Q: A cysteine with a histidine nearby marks the site on this target, the ribosomal processing cysteine protease Prp from Desulfitibacter. The binder is a nanobody, numbered sequentially along its chain.

Target sequence: MVIVKIIFKDKDNKEIVGFQIEGHAHFSQKGQDIVCSAVSVLAQTTIIGLGKYLCESSFNYSIKDGYLDCKLQNKLTSDENKAAQILLTTMYLGIQSIEESYASHVRILKEV

Starting nanobody: EVQLVESGGGLVQAGGSLRLSCVASGITLEDLARAWYRQPPGNERDWVATIIGKRTNYADSVKGRFTVSRDNAKNTLYLQMNSLEPEDTATYYCWDFFRGIWGQGTLVTVSS

In silico complex, binder last:
Amino acid sequence: MVIVKIIFKDKDNKEIVGFQIEGHAHFSQKGQDIVCSAVSVLAQTTIIGLGKYLCESSFNYSIKDGYLDCKLQNKLTSDENKAAQILLTTMYLGIQSIEESYASHVRILKEV
Amino acid sequence: EVQLVESGGGLVQAGGSLRLSCVASGITLEDLARAWYRQPPGNERDWVATIIGKRTNYADSVKGRFTVSRDNAKNTLYLQMNSLEPEDTATYYCWDFFRGIWGQGTLVTVSS
Repeated sequence: MVIVKIIFKDKDNKEIVGFQIEGHAHFSQKGQDIVCSAVSVLAQTTIIGLGKYLCESSFNYSIKDGYLDCKLQNKLTSDENKAAQILLTTMYLGIQSIEESYASHVRILKEV
Repeated sequence: EVQLVESGGGLVQAGGSLRLSCVASGITLEDLARAWYRQPPGNERDWVATIIGKRTNYADSVKGRFTVSRDNAKNTLYLQMNSLEPEDTATYYCWDFFRGIWGQGTLVTVSS
């Protein structure tokens, strides 16, 4: 099972400021775990996109075996914040769609 | 099926250099996260370096000495290791985050 934590700025759950993905280390040991691969690609492409539109000082990430973490820093420009919210919200919507179809494989937790 | 094959390991004297290669066979997604890990004799695997897109991160113990890079035309990940120390002695593994797969490893031995 993959656990996806979405970190919101406020309790209104509108602005995303980070996310964490944890799971069992062997998602694709067999090369057949499509659900875990889909979550992984969504998260990684979001980080690649953030790197394209945000300065390196505007966000941090860690990618390790069984763990992926990303968080926005405090001083984004208006343009950076717009890009970040589009990318993070798109990732969140994609992961929600996967969770709805595969709830035994993916769980979303919301945090502030 | 995707497989990762490391090469370039061997015996080297302290202060020396080696370049490790990891060739991926099969269909891969360029720019997704790949990493180097190492397993010292009798110890657990330790993270060494990660590349995602054009961005790189390093463990503190190897910063300034090791450089990760990739050649997408050859589907190959590299680890350039300079100023090698006996503590760098380990089996080095290539890791693909998308599929969660490991290579078979290549042994690096650094003698005093």

What are the comparisons based on?

A: Structures and outcomes alike are computed, not measured, with each change in binding reflecting how a prediction rates that mutant's interface. Every mutant is built on the current lead, initially the starting nanobody, and compared with it.

Q: What does Ala33Val do in CDR1?

A: Ala33 hydrogen-bonds through its backbone to the target's Gln44 and rests against Ile63. The mutant scores below the current lead and has no reliable docked position. A branched side chain may be too bulky this close to the target.

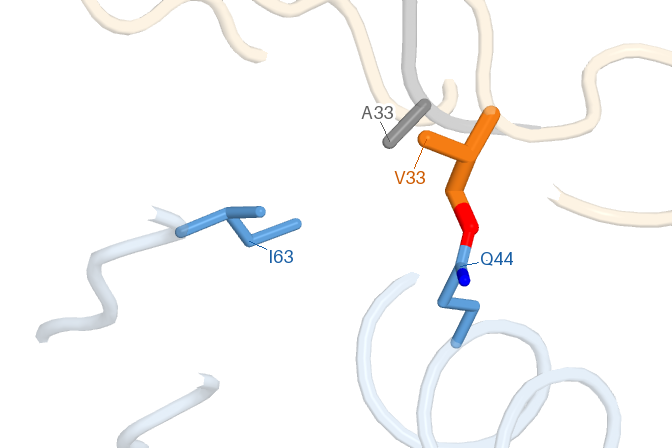
Ala33Val beside the target's Gln44 and Ile63, with the old side chain gray, the new one orange and target residues blue. The close-ups each come from a single predicted structure, whose polar contacts are dashed; only those that persist from model to model count as bonds in the text.

Q: And Gly53Asn, in CDR2?

A: Gly53 only grazes the target's Ile48. Predicted binding is weaker, and the complex becomes uncertain. The loop may need glycine's backbone freedom, or there may be little room beside the target's helix.

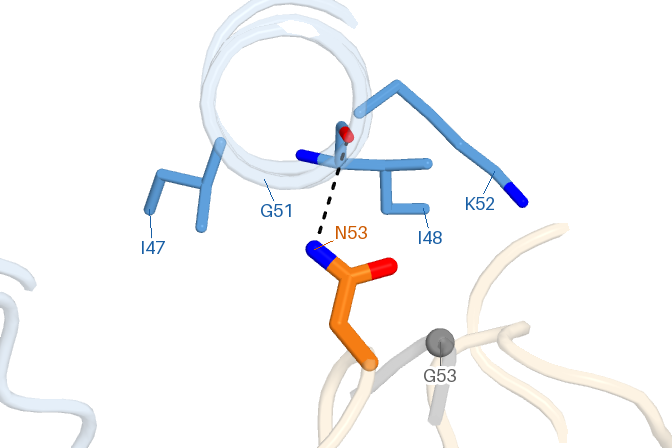
Gly53Asn with the target's Ile47, Ile48, Gly51 and Lys52.

Q: What about Arg55Phe, in the same loop?

A: Arg55 hydrogen-bonds to the backbone of the target's Gly51 and lies against Gly51, Glu56, Phe59 and Tyr61. The mutation is predicted to be deleterious, with no dependable binding mode. Phenylalanine cannot donate that hydrogen bond, and it removes a positive charge that probably suits Glu56.

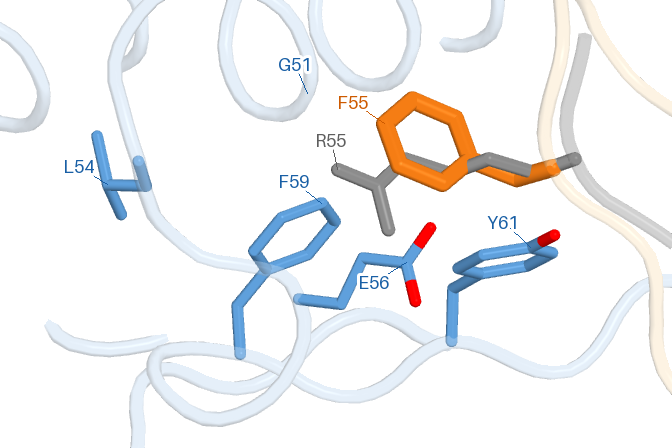
Arg55Phe among the target's Gly51, Leu54, Glu56, Phe59 and Tyr61.

Q: How does Gly53Trp + Trp95Gln fare?

A: Gly53 brushes the target's Ile48, while Trp95 in CDR3 covers Ile63, Lys64 and Asp65. The pair underperforms in silico and cannot be placed with confidence. Crowding at 53 or loss of the broad ring at 95 could each be responsible.

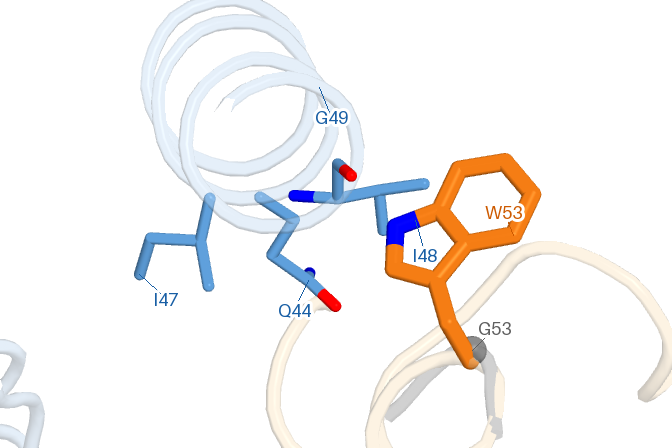
Gly53Trp, laid onto the earlier design's pose, with the target's Gln44, Ile47, Ile48 and Gly49.

Q: What happens with Ile52Pro + Gly100Gln?

A: Ile52 in CDR2 nestles among the target's Gln44, Ile47, Ile48, Tyr61 and Ile63, and Gly100 in CDR3 skims Ala25 and Ser28. Predicted affinity falls, and no clear complex emerges. Disturbing the well-surrounded isoleucine seems the likelier cause, though this pair cannot separate the mutations.

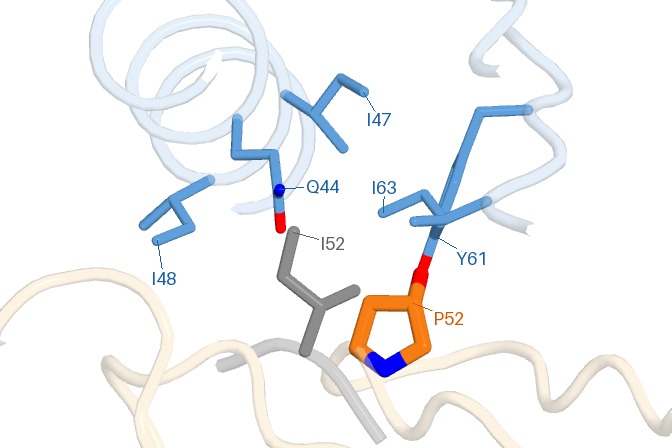
Ile52Pro with the target's Gln44, Ile47, Ile48, Tyr61 and Ile63.

Q: And Thr50Val?

A: Thr50 in CDR2 makes only glancing contact with the target's Ile63. The mutant scores below the current lead, and its placement is unreliable. Valine has nearly the same shape, so the missing hydroxyl may matter, although that faint contact does not explain the result.

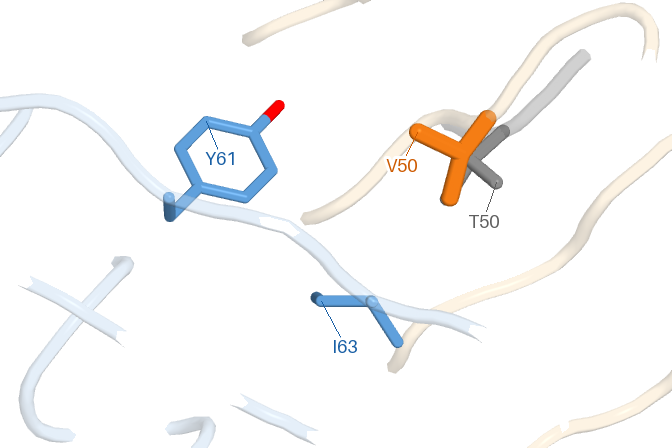
Thr50Val near the target's Tyr61 and Ile63.

Q: What does Leu29Ile + Leu32Ile do in CDR1?

A: Leu29 has no lasting contact with the target, whereas Leu32 leans on its Gln44. Predicted binding is weaker, with no well-defined docking. Isoleucine branches closer to the backbone, which could reshape the loop from either position.

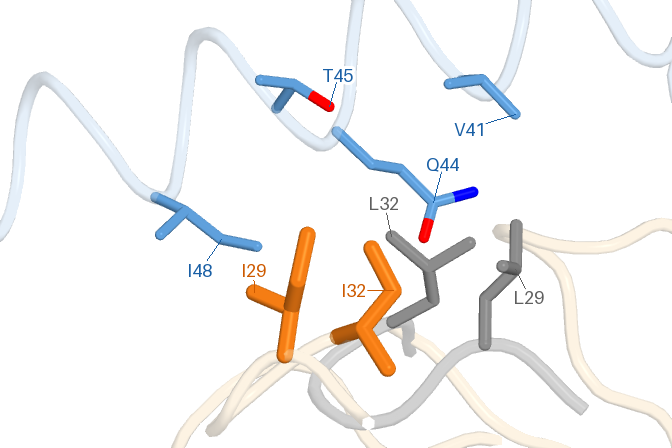
Leu29Ile + Leu32Ile with the target's Val41, Gln44, Thr45 and Ile48.

Q: What about Ile52Pro alone?

A: Ile52 fills the largely hydrophobic patch between the target's helix, at Ile47 and Ile48, and its strand, at Tyr61 and Ile63. The mutant underperforms in silico, again without a trustworthy complex. Proline therefore does harm even without Gly100Gln, probably by filling less space and constraining the backbone.

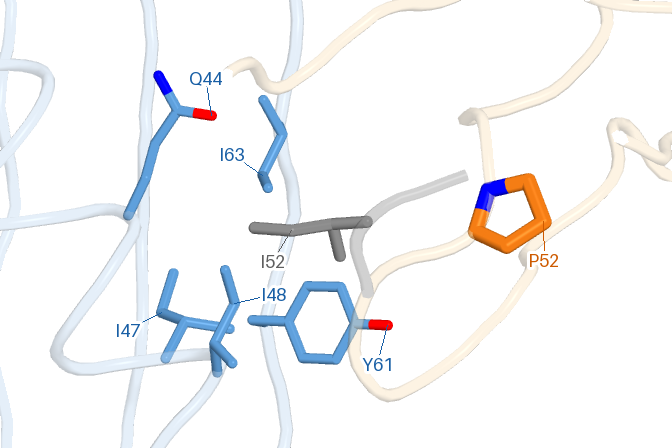
Ile52Pro, laid onto the earlier design's pose, with the target's Gln44, Ile47, Ile48, Tyr61 and Ile63.

Q: How about Leu32Ile + Phe98Ser?

A: Leu32 meets the target's Gln44, and Phe98 in CDR3 sits against Ser37 and Val41 on the same helix. The combination is predicted to be deleterious and leaves the docking unresolved. Serine gives up hydrophobic cover of Val41, but Leu32Ile could also be responsible.

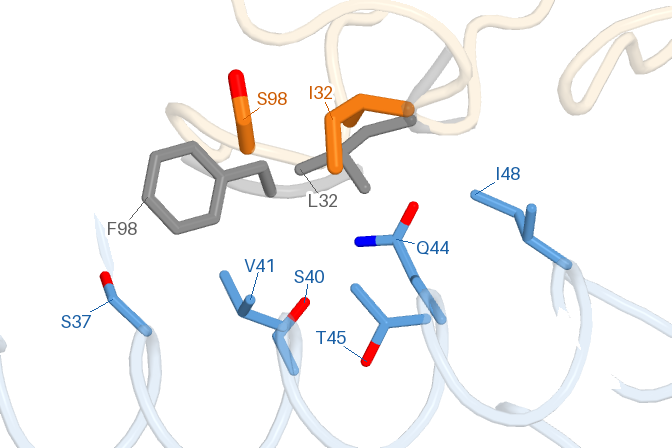
Leu32Ile + Phe98Ser, laid onto the earlier design's pose, with the target's Ser37, Ser40, Val41, Gln44, Thr45 and Ile48.

Q: And Phe98Leu?

A: Phe98 presents its ring to the target's Ser37 and Val41. Predicted affinity rises sharply, and this mutant becomes the current lead. Leu98 keeps the same partners. Elsewhere, the nanobody's Arg55 gains a hydrogen bond to the backbone of the target's Cys55, and Ile52 loses touch with the target's Ile63. A smaller, flexible hydrophobic side chain may fit the helix better, though the contacts hardly explain so large a change.

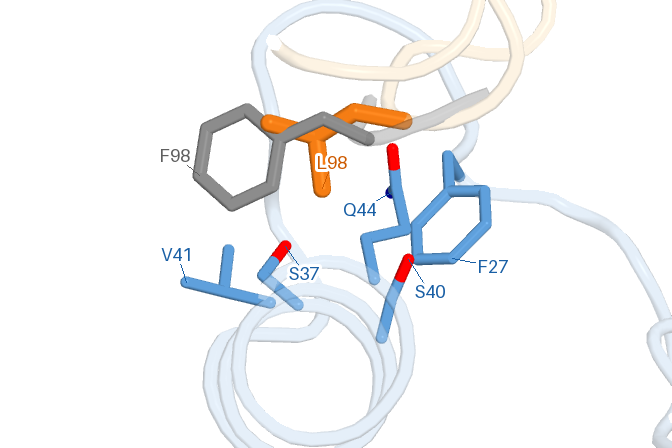
Phe98Leu with the target's Phe27, Ser37, Ser40, Val41 and Gln44.

Q: What does Lys54Asp + Phe97Ala do?

A: Lys54 in CDR2 has no steady partner, while Phe97 in CDR3 contacts the target's Gln44, Ile63, Lys64, Tyr67 and Leu68. The pair outperforms the current lead in silico, and both mutations are carried forward. Asp54 forms a salt bridge with the target's Lys52, and Ala97 just brushes Ser40, Gln44 and Ile63.

The nanobody's Tyr37 now hydrogen-bonds to the backbone of the target's Asp65, Trp47 meets Lys64, and Ile52 regains Ile63, while Arg55 loses hydrogen bonds to Cys55 and Tyr61. The charge reversal may help, or removing the ring may let the framework settle closer. Neither mutation can be credited alone.

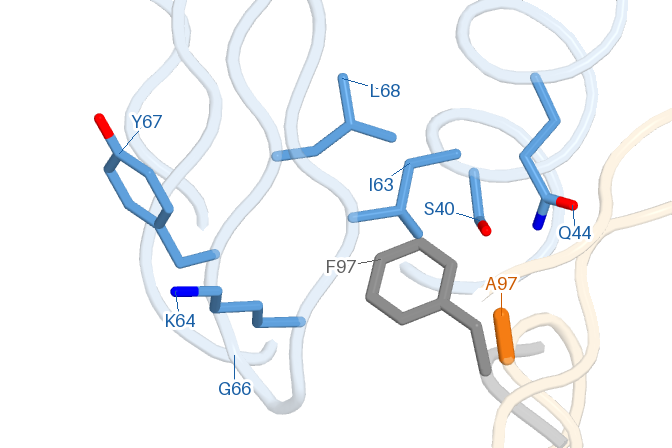
Phe97Ala with the target's Ser40, Gln44, Ile63, Lys64, Gly66, Tyr67 and Leu68.

Q: How does Ala33Ser compare?

A: Ala33 still has its backbone bond to the target's Gln44 and its contact with Ile63. Predicted binding is weaker. Ser33 keeps both, so the contacts offer no explanation. Taken with the valine result, this suggests a spot that wants something both small and nonpolar.

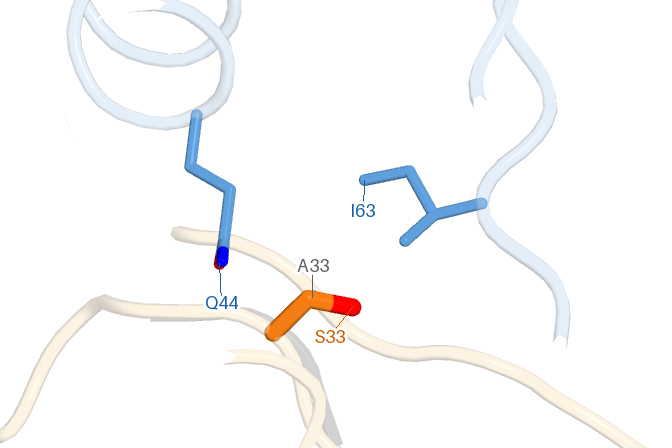
Ala33Ser beside the target's Gln44 and Ile63.

Q: What about Gly100Glu?

A: In the current lead, Gly100 makes no consistent contact with the target. The mutation is predicted to be beneficial and is kept. Glu100 hydrogen-bonds to the target's His24, the histidine near Cys36. Its length and carboxylate probably let it reach a polar partner that glycine cannot.

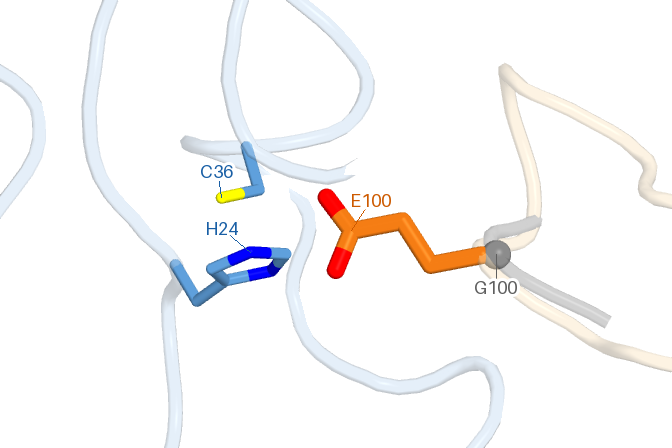
Gly100Glu with the target's His24 and Cys36.

Q: And Ile52Thr?

A: Ile52 contacts the target's Gln44, Ile47, Ile48, Tyr61 and Ile63. The mutant scores below the current lead. Thr52 keeps Ile48, Tyr61 and Ile63 but loses Gln44 and Ile47, and the nanobody's Asn57 no longer rests against Tyr61. Threonine is probably too short and polar to fill the patch.

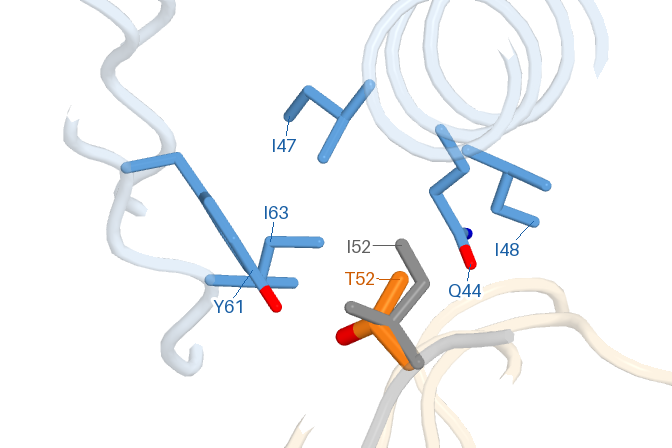
Ile52Thr with the target's Gln44, Ile47, Ile48, Tyr61 and Ile63.

Q: What happens with Asn57Lys in CDR2?

A: Asn57 lies against the target's Tyr61 and hydrogen-bonds to its backbone. The mutation is predicted to be neutral and is not adopted. Lys57 keeps both interactions and adds a hydrogen bond to the target's Asn60, but the nanobody's Thr50 loses one that it now makes to the backbone of Ile63. Gain and loss may cancel.

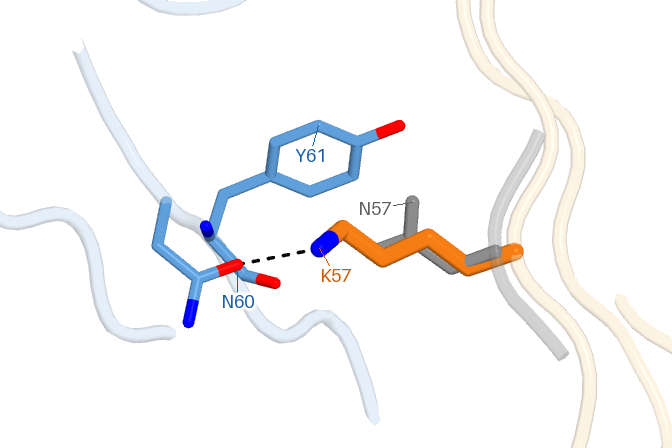
Asn57Lys beside the target's Asn60 and Tyr61.

Q: How does Glu100Leu fare?

A: Glu100 holds the hydrogen bond to the target's His24. Predicted affinity falls. Leu100 merely grazes the target's Cys36, and the nanobody's Thr50 loses its bond to the Ile63 backbone. Since glutamate outscores both glycine and leucine, its polar tip seems to matter more than its bulk.

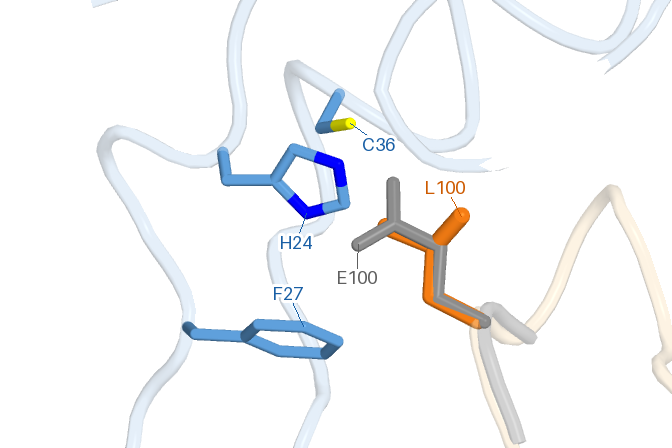
Glu100Leu with the target's His24, Phe27 and Cys36.

Q: And Glu30Ala + Asn57Lys?

A: Glu30 in CDR1 has no stable target contact, and Asn57 touches and hydrogen-bonds to the target's Tyr61. The pair scores about level with the current lead, which stays. Ala30 also finds no partner. Lys57 still touches Tyr61 but trades the bond to its backbone for one to Asn60. Both positions appear tolerant of these changes.

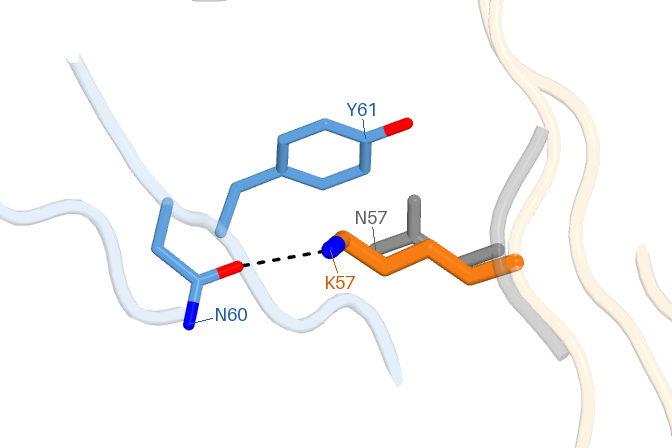
Asn57Lys with the target's Asn60 and Tyr61.

Q: What does Ile52Gln do?

A: Ile52 spans the target's Gln44, Ile47, Ile48, Tyr61 and Ile63. Predicted binding is much weaker, and no credible complex remains. Glutamine would put an amide among mostly nonpolar side chains, a likely cost that fits the threonine result.

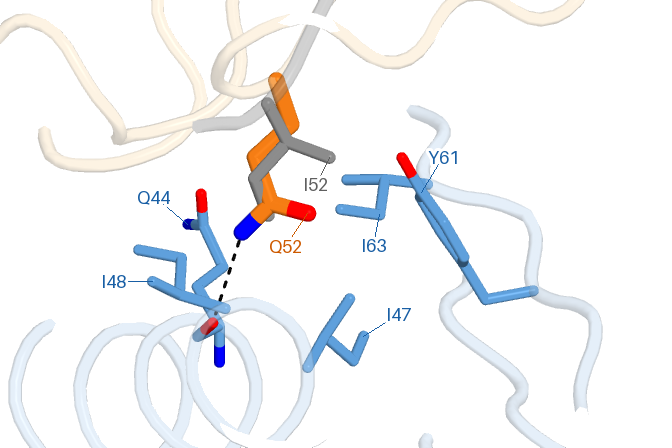
Ile52Gln with the target's Gln44, Ile47, Ile48, Tyr61 and Ile63.

Q: Which design comes out best overall?

A: The one carrying Lys54Asp + Phe97Ala + Phe98Leu + Gly100Glu. It scores far above the starting nanobody, and its interface is predicted with confidence.

Final nanobody: EVQLVESGGGLVQAGGSLRLSCVASGITLEDLARAWYRQPPGNERDWVATIIGDRTNYADSVKGRFTVSRDNAKNTLYLQMNSLEPEDTATYYCWDALREIWGQGTLVTVSS

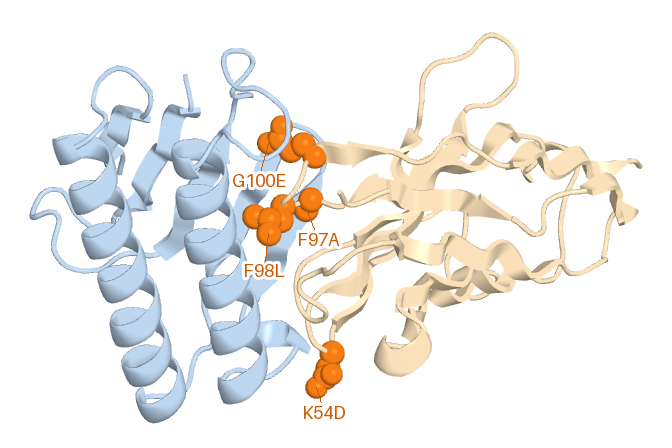
The whole final complex, with the target pale blue, the binder pale orange and side chains that differ from the start as orange spheres.

Q: So what does this target want from a binder?

A: The predictions favor hydrophobic side chains of the right size against its helix and strand. The nanobody's Ile52 fills the patch around the target's Ile47, Ile48, Tyr61 and Ile63, a small Ala33 and Leu32 meet Gln44, and leucine suits Ser37 and Val41 better than phenylalanine at position 98. The nanobody's Trp47, Trp95 and Trp102 cover the target from Ile63 to Asp65.

Polar anchors surround this core. The nanobody's Arg55 bonds to the target's backbone at Gly51 and Leu54, while Tyr37, Thr50 and Asn57 bond to it at Asp65, Ile63 and Tyr61, respectively. Glu100 reaches the target's His24. Asp54 and Ala97 are favored only as a pair, and the Asp54 salt bridge is not among the final design's steady contacts.

On the nanobody, the predictions argue against proline or polar residues at 52, valine or serine at 33, valine at 50, asparagine in place of Gly53, phenylalanine at 55 and leucine at 100.